Student: A lysine in one of the target's loops is ringed by binder side chains, aromatic, polar and acidic. The target is an RlpA-like protein double-psi beta-barrel domain-containing protein from Chironomidae, perhaps just one domain of it, and the binder is a 68-residue minibinder.

Target: MNSHQFYLAILCLVAASLINGDSLPKQLFKGDITYYYEWRGNYGSCALNKSLSDPYQVAALSRHWMKLPKNITNPNNHPLCEEQHCVKINGKRSSVVLKVSDTCYGCRPYDVDIADKIYPLLDDPRKGRIKMTWRFIDCKFLEN

Starting binder: SQAEFLLKKWGRVLKKLKMDPDLAKLFEKFAKAKPGATADEGEDMVYKYAKSTKNPKMKAALMDVLLN

The two are predicted to dock like this:
């Protein structure tokens, strides 16, 4: 494959993402990452349970994402609650992959709220509110 | 933007792998995907290849791009 063919293949992939309408955006977002001290991981607006190998590998997203579509009345049935929807958060120390599980009512649109036990993997919790990048990712990358 | 992110993401593959023949085969397979394939479906094809390939440079580079 020559360089022209490679550029055409990349352009087709980008066009497919714009035209064919994937359910979730693929870019990085930037927002504050915060944590709950009482976070246990297995309950939230998605009503997830002990199916996760680590009950703290969960994240709450803002109402910007978690507002119920008009055809859904039960928060447990929000499309982001489906088994494939995770987020990857990029911190100074490392990145983590977490299952979308809950709604953060106090979050700004791109903020993410996580378990206090997970936060130290990303950065020092004593620094206060820290902006990090994150994106949606398939839960096949969730660490067991 | 989403387009900018995807161009940077897949551009890393080119820098690591250049013109590896297995890379050419992978993109040929993606180009033959049914009309209307989504970017998620394209990523799934790449993931399945990366899991099964015997080419360690392809496996490492593709898994890194898929994750990051």
């Amino acid at each position: 494959m020559n360089s022209h063919q490679f550029y055409l293949a990349i352009l087709c992939l980008v066009a497919a993402s714009l035209i064919n309408g994937d359910s979730l955006p693929k870019q990085l977002f930037k927002g504050d990452i915060t944590y709950y001290y009482e976070w246990r991981g297995n309950y939230g607006s998605c009503a997830l349970n002990k199916s996760l190998s680590d009950p703290y590998q969960v994240a709450a997203l803002s109402r910007h994402w978690m507002k119920l579509p008009k055809n859904i009345t039960n928060p447990n049935n929000h499309p982001l609650c489906e088994e494939q929807h995770c987020v990857k958060i990029n911190g100074k120390r490392s990145s983590v992959v977490l299952k979308v599980s809950d709604t953060c009512y106090g979050c700004r649109p791109y903020d993410v709220d996580i378990a206090d036990k997970i936060y130290p993997l990303l950065d020092d919790p004593r620094k206060g509110r820290i902006k990090m990048t994150w994106r949606f990712i398939d839960c096949k990358f969730l660490e067991n | 933007s989403q387009a900018e992110f995807l161009l940077k993401k897949w551009g890393r593959v080119l820098k690591k792998l250049k013109m590896d023949p297995d890379l050419a085969k992978l993109f040929e397979k993606f180009a033959k995907a049914k009309p209307g394939a989504t970017a998620d479906e394209g990523e799934d094809m790449v993931y399945k290849y990366a899991k099964s390939t015997k080419n360690p440079k392809m496996k490492a580079a593709l898994m890194d791009v898929l994750l990051n």

Tutor: That lysine is the target's Lys26. Every structure and outcome here is computed, with no experimental measurement behind it. Mutations are always in the binder, and each variant is built on and compared with the baseline, the best design so far.

Student: Binder Gln2 hydrogen-bonds to the backbone of target Lys26, and Phe27 rests on target Phe6 and Ala9. Does Q2E+F27M strengthen or weaken the complex?

Tutor: It is predicted to strengthen it greatly, and becomes the baseline. Glu2 keeps the hydrogen bond and also reaches target Leu18 and Pro25, while Met27 keeps Phe6. An acid may suit the nearby lysine despite the target's like-charged Asp22, but neither mutation can claim the credit alone.

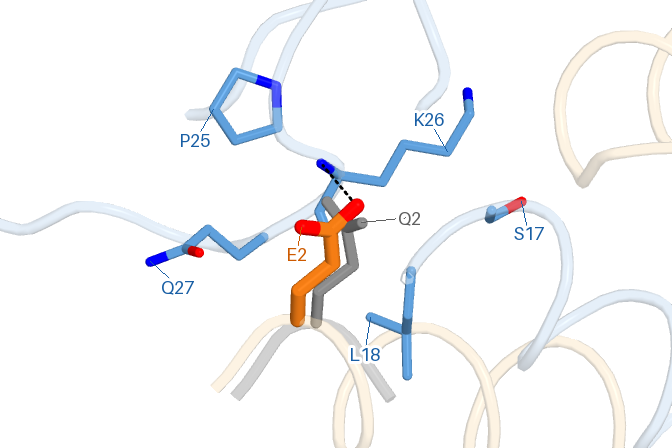
Q2E, old side chain gray and new orange, with target Leu18, Pro25 and Lys26 in blue. Only one of the repeated predictions is pictured each time, with dashes for its possible hydrogen bonds; the text goes by what most predictions agree on, which may be fewer bonds.

Student: Binder Ala39 makes a backbone hydrogen bond to target Ser17, and Leu67 touches target Lys88 and Phe141. Can A39S+L67I out-bind the baseline?

Tutor: No, it is predicted to fall short. Ser39 bonds to target Asp22 instead, and Ile67 loses Lys88. Either change could be responsible.

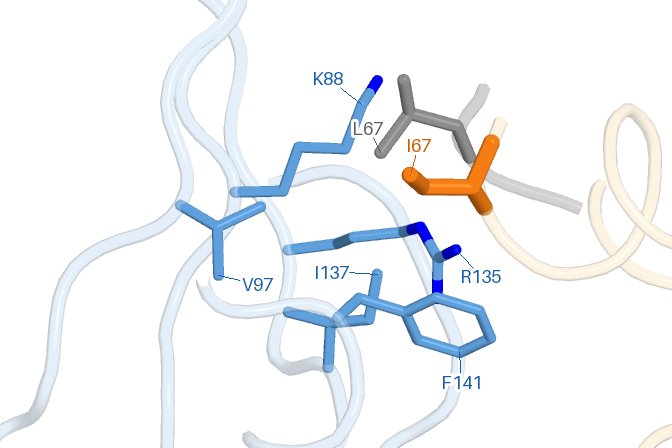
L67I with target Lys88, Arg135 and Phe141.

Student: In the binder, Leu14 lies against target Phe6 and Ile10, while Ala37 grazes the same helix. Is L14I+A37K worth it?

Tutor: Probably not; predicted binding falls sharply. Ile14 trades Ile10 for target Tyr7, and Lys37 only brushes target Ala16. Binder Leu17 and Thr38 also lose contacts, suggesting a poorer fit along that helix.

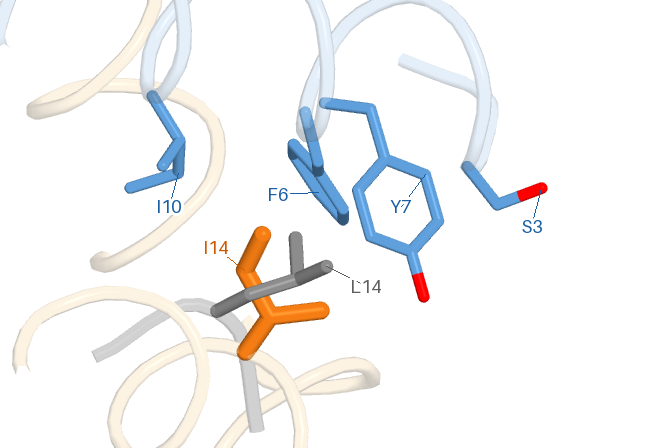
L14I with target Phe6, Tyr7 and Ile10.

Student: Binder Leu17 touches target Phe6, and Asp40 forms a salt bridge with target Lys26. Is binding lost with L17E+D40S?

Tutor: Yes, it declines steeply in the prediction, with no reliable pose. Serine cannot make the salt bridge, and glutamate puts charge beside an aromatic ring; both are plausible costs.

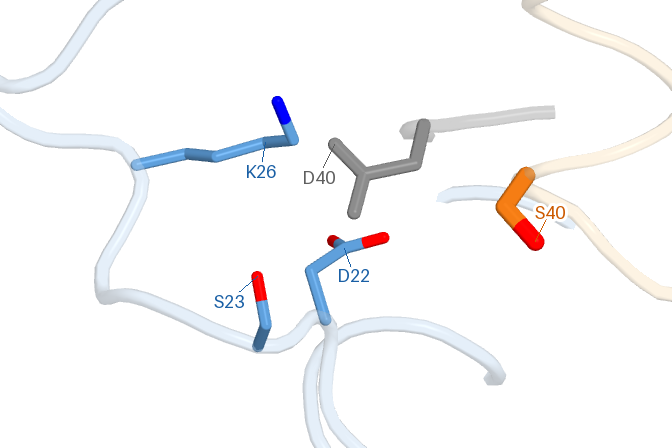
D40S, overlaid on the baseline pose, with target Asp22 and Lys26.

Student: Binder Trp10 covers target Ile10 and Leu13, and Met27 meets target Phe6. Does W10L+M27Y help or hurt?

Tutor: It hurts badly in the model, and the binder's placement becomes uncertain. Leucine may cover too little of this greasy surface, or tyrosine may crowd it.

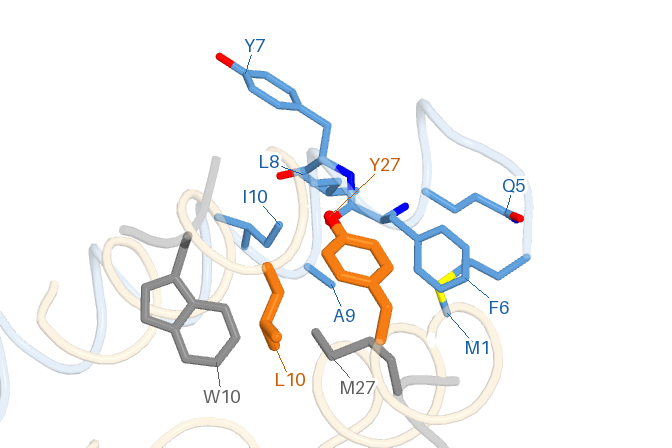
W10L+M27Y, overlaid on the baseline pose, with target Phe6, Ala9 and Ile10.

Student: Binder Glu2 touches target Leu18, Pro25 and Lys26, while Tyr47 leans on target Lys140 and Phe141. Can E2T+Y47F beat the baseline?

Tutor: No, it is predicted to fall far short, without a trustworthy pose. Threonine lacks glutamate's reach and charge, and phenylalanine lacks tyrosine's hydroxyl; either might matter.

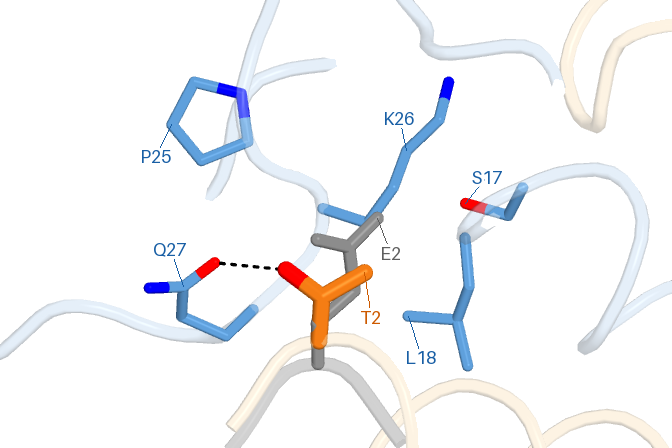
E2T with target Leu18, Pro25 and Lys26.

Student: Binder Leu66 and Leu67 both touch target Phe141 and hydrogen-bond through the backbone to Arg135. Is L66D+L67K worthwhile?

Tutor: Probably not; a large drop is predicted, with no settled arrangement. Charged side chains are likely poor replacements for leucines against that ring.

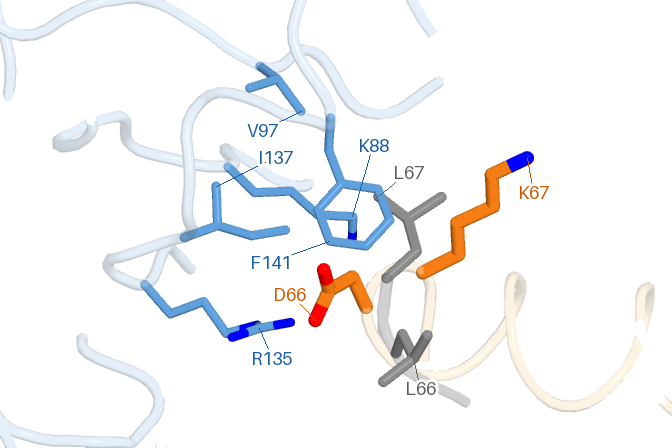
L66D+L67K, overlaid on the baseline pose, with target Lys88, Arg135 and Phe141.

Student: Binder Glu28 touches target Met1. Thr38, in a binder loop, sits against target Ala16 and Ser17 and hydrogen-bonds to Asp22. Does E28L+T38K cost binding?

Tutor: Yes, heavily in the prediction, and the binder shifts. Leu28 finds no lasting partner, and Lys38 makes only a backbone hydrogen bond to target Asn20. A long side chain may not fit where threonine does.

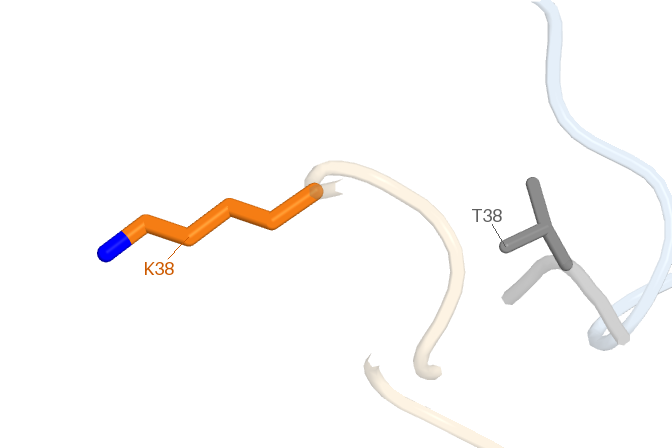
T38K, with the baseline binder overlaid on the new pose and no target residue near enough to draw.

Student: Binder Ala39 nestles against target Lys26, and Leu67 against target Lys88 and Phe141. Does A39Q+L67D tighten or loosen the complex?

Tutor: It is predicted to loosen it greatly, leaving the pose in doubt. Glutamine may be too bulky there, and aspartate gives up a nonpolar contact.

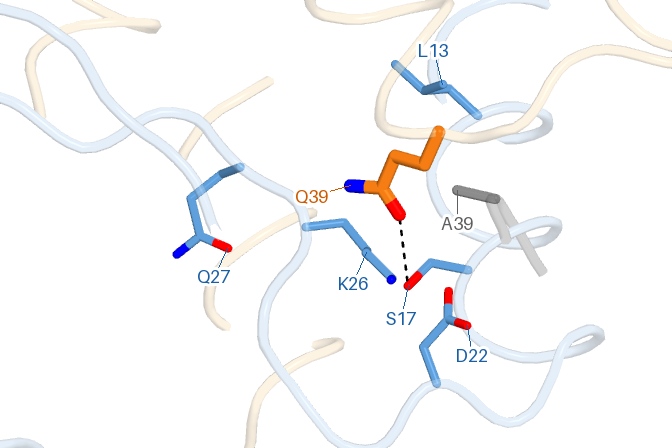
A39Q with target Ser17, Asp22 and Lys26.

Student: Binder Ala37 skims target Leu13 and Ala16, while Asp40 engages target Asp22 and Lys26. Can A37V+D40Q outdo the baseline?

Tutor: No, it is far behind in the model, with no dependable placement. As with Ser40, the charge pairing with Lys26 is removed, though valine could contribute too.

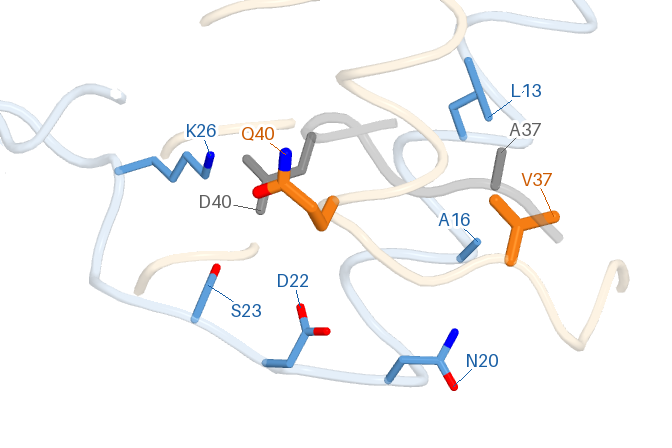
A37V+D40Q with target Ala16, Asp22 and Lys26.

Student: Binder Ser1 hardly reaches target Gln27, and Trp10 spans target Ile10 and Leu13. Is S1D+W10F worth making?

Tutor: Probably not; binding is expected to plunge, and no clear pose emerges. Both smaller replacements for Trp10 fare poorly, hinting that its broad ring matters, though neither comes alone.

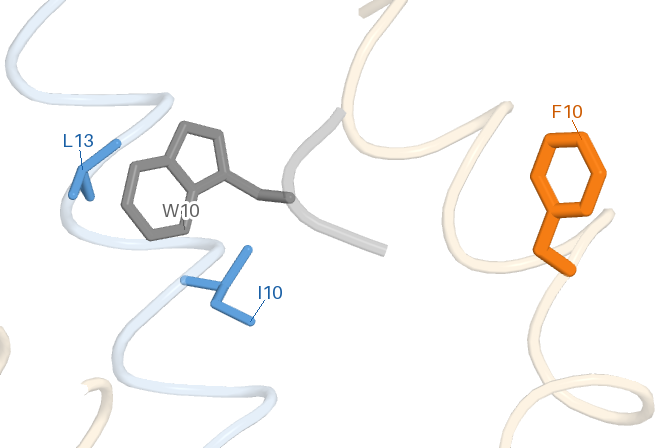
W10F, overlaid on the baseline pose, with target Ile10 and Leu13.

Student: Binder Glu2 bonds to the backbone of target Lys26, and Thr38 to target Asp22. Is binding lost with E2M+T38R?

Tutor: Yes, a steep loss is predicted, with the docking unresolved. Methionine has no polar tip, and arginine, like lysine, may be too long for position 38.

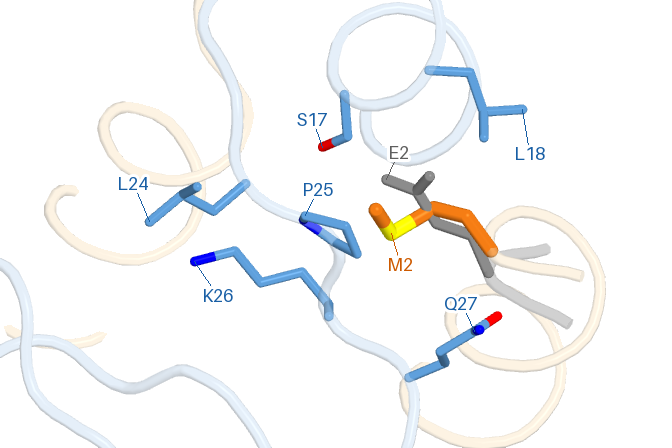
E2M with target Leu18, Pro25 and Lys26.

Student: Binder Phe5 lies across target Lys26, Gln27, Leu28 and Arg135, and Leu6 touches target Val14 and Lys26. Does F5D+L6W strengthen or weaken things?

Tutor: It weakens predicted binding drastically, leaving no credible pose. Aspartate cannot supply the ring's nonpolar face, and tryptophan may overfill leucine's space.

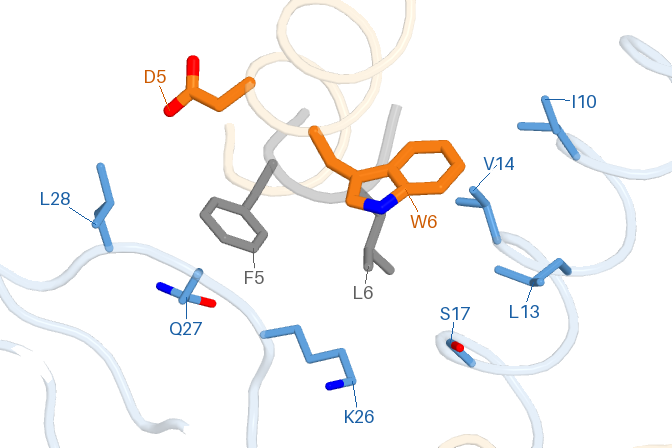
F5D+L6W, overlaid on the baseline pose, with target Val14, Lys26 and Leu28.

Student: With binder Ser1 just brushing target Gln27 and Phe5 on that same patch, can S1G+F5I out-bind the baseline?

Tutor: No, it is predicted to trail by a long way, its position uncertain. Isoleucine is nonpolar too, so the flat ring may be what counts, unless glycine destabilizes the start of the helix.

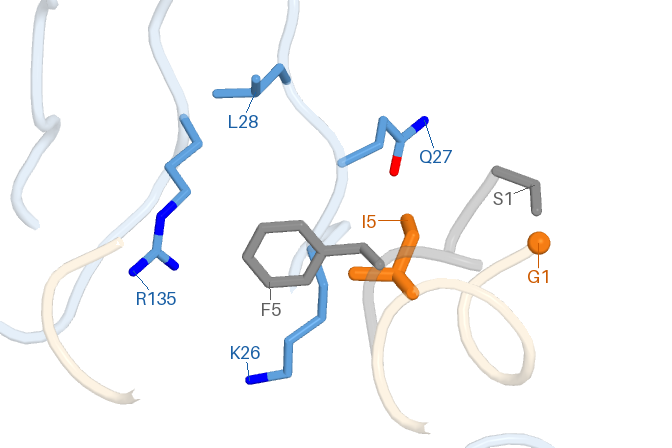
S1G+F5I with target Gln27, Leu28 and Arg135.

Student: Binder Lys18 grazes target Ser3, and Glu28 rests on target Met1. Is K18E+E28G worth it?

Tutor: Probably not; predicted binding drops a long way. Neither new residue holds a steady contact, and binder Leu14 loses target Ile10. Glycine may loosen the binder's second helix.

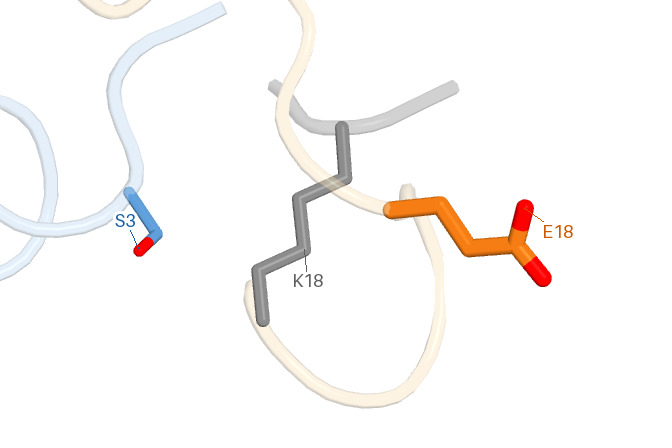
K18E with target Ser3.

Student: Binder Glu2 reaches target Leu18, Pro25 and Lys26, while Phe30 scarcely meets target Leu13. Does binding suffer with E2Q+F30L?

Tutor: Yes, severely in the model. Leu30 settles against Leu13, but Gln2 keeps only Lys26. That fits a preference for glutamate, although losing the Phe30 ring may also disturb the binder.

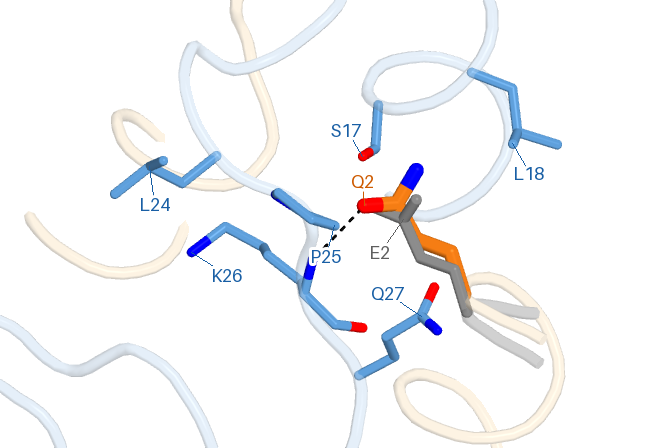
E2Q with target Leu18, Pro25 and Lys26.

Student: Binder Glu2 sits by target Lys26, and Ala24 against target Phe6. Does E2N+A24D firm up or weaken the complex?

Tutor: It is predicted to weaken it greatly, with no convincing pose. Asparagine is shorter and neutral, and aspartate likely brings unwelcome charge to Phe6.

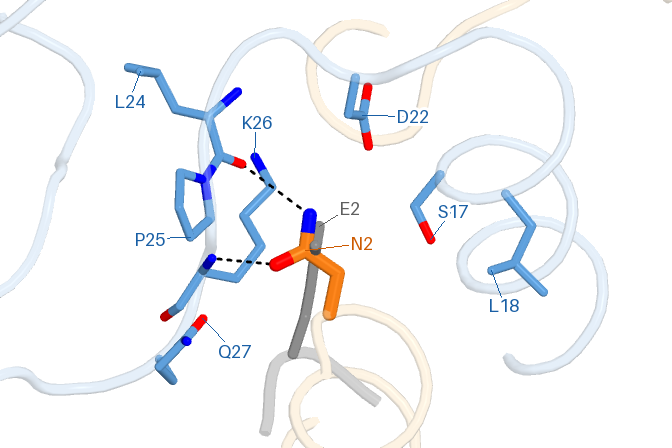
E2N with target Leu18, Asp22 and Lys26.

Student: Binder Lys18 is at the fringe by target Ser3, and Leu67 touches target Lys88, Arg135 and Phe141. Can K18E+L67I beat the baseline?

Tutor: Yes, it is predicted to, and it becomes the baseline. Glu18 still only grazes Ser3, Ile67 keeps leucine's partners, and binder Glu2 loses its hydrogen bond, so the contacts don't explain the gain. The earlier losses with these mutations may stem from their companions, E28G and A39S.

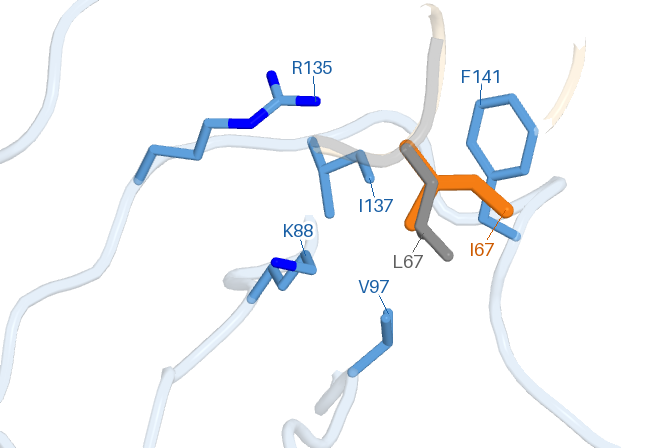
L67I with target Lys88, Arg135 and Phe141.

Student: Binder Glu2 now touches target Leu18 and Lys26, and Asp44 has no steady partner. Is E2K+D44N worthwhile?

Tutor: Probably not; a large fall is predicted, with no reliable placement. Lys2 may be repelled by target Lys26, though Asn44 could share the blame.

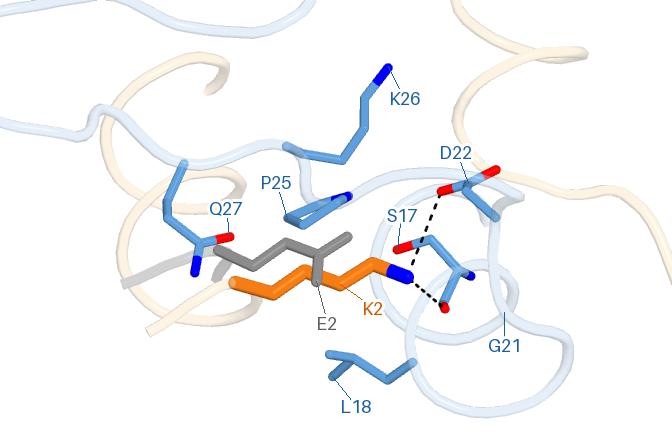
E2K with target Leu18, Asp22 and Lys26.

Student: Which design comes out best?

Tutor: The one carrying Q2E+K18E+F27M+L67I, predicted to bind far better than the start, with a confidently modelled interface.

Final binder: SEAEFLLKKWGRVLKKLEMDPDLAKLMEKFAKAKPGATADEGEDMVYKYAKSTKNPKMKAALMDVLIN

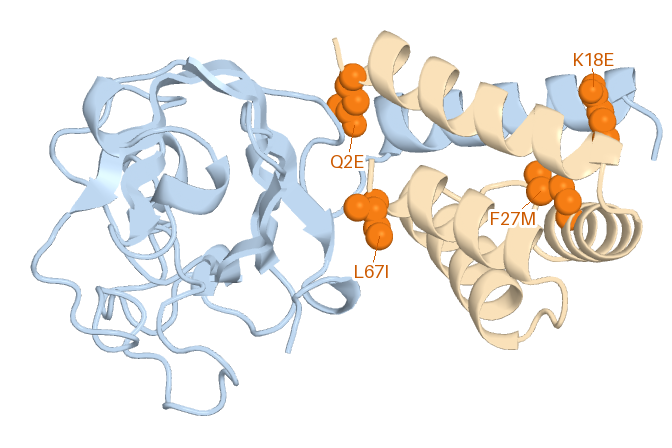
The final complex, target pale blue and binder pale orange, with side chains that differ from the start as orange spheres.

Student: So what does this target want from a binder?

Tutor: Mutations come in pairs, so single positions are inferences. Around target Lys26, the predictions favor acids: binder Glu2 beside it, and Asp40 and Glu43 forming salt bridges. They also favor binder Phe5's flat ring there, with compact Thr38 and Ala39 near target Ser17.

The target's helix from Phe6 to Val14 appears to want nonpolar cover from binder Trp10, leucines 6, 7, 14 and 17, Ala24 and Met27. Target Phe141 is met by binder Tyr47, Leu66 and Ile67.

The predictions argue against putting charge on those nonpolar contacts, shrinking the rings at binder positions 5 and 10, lengthening 38 or 39, or giving up the acids at 2 and 40.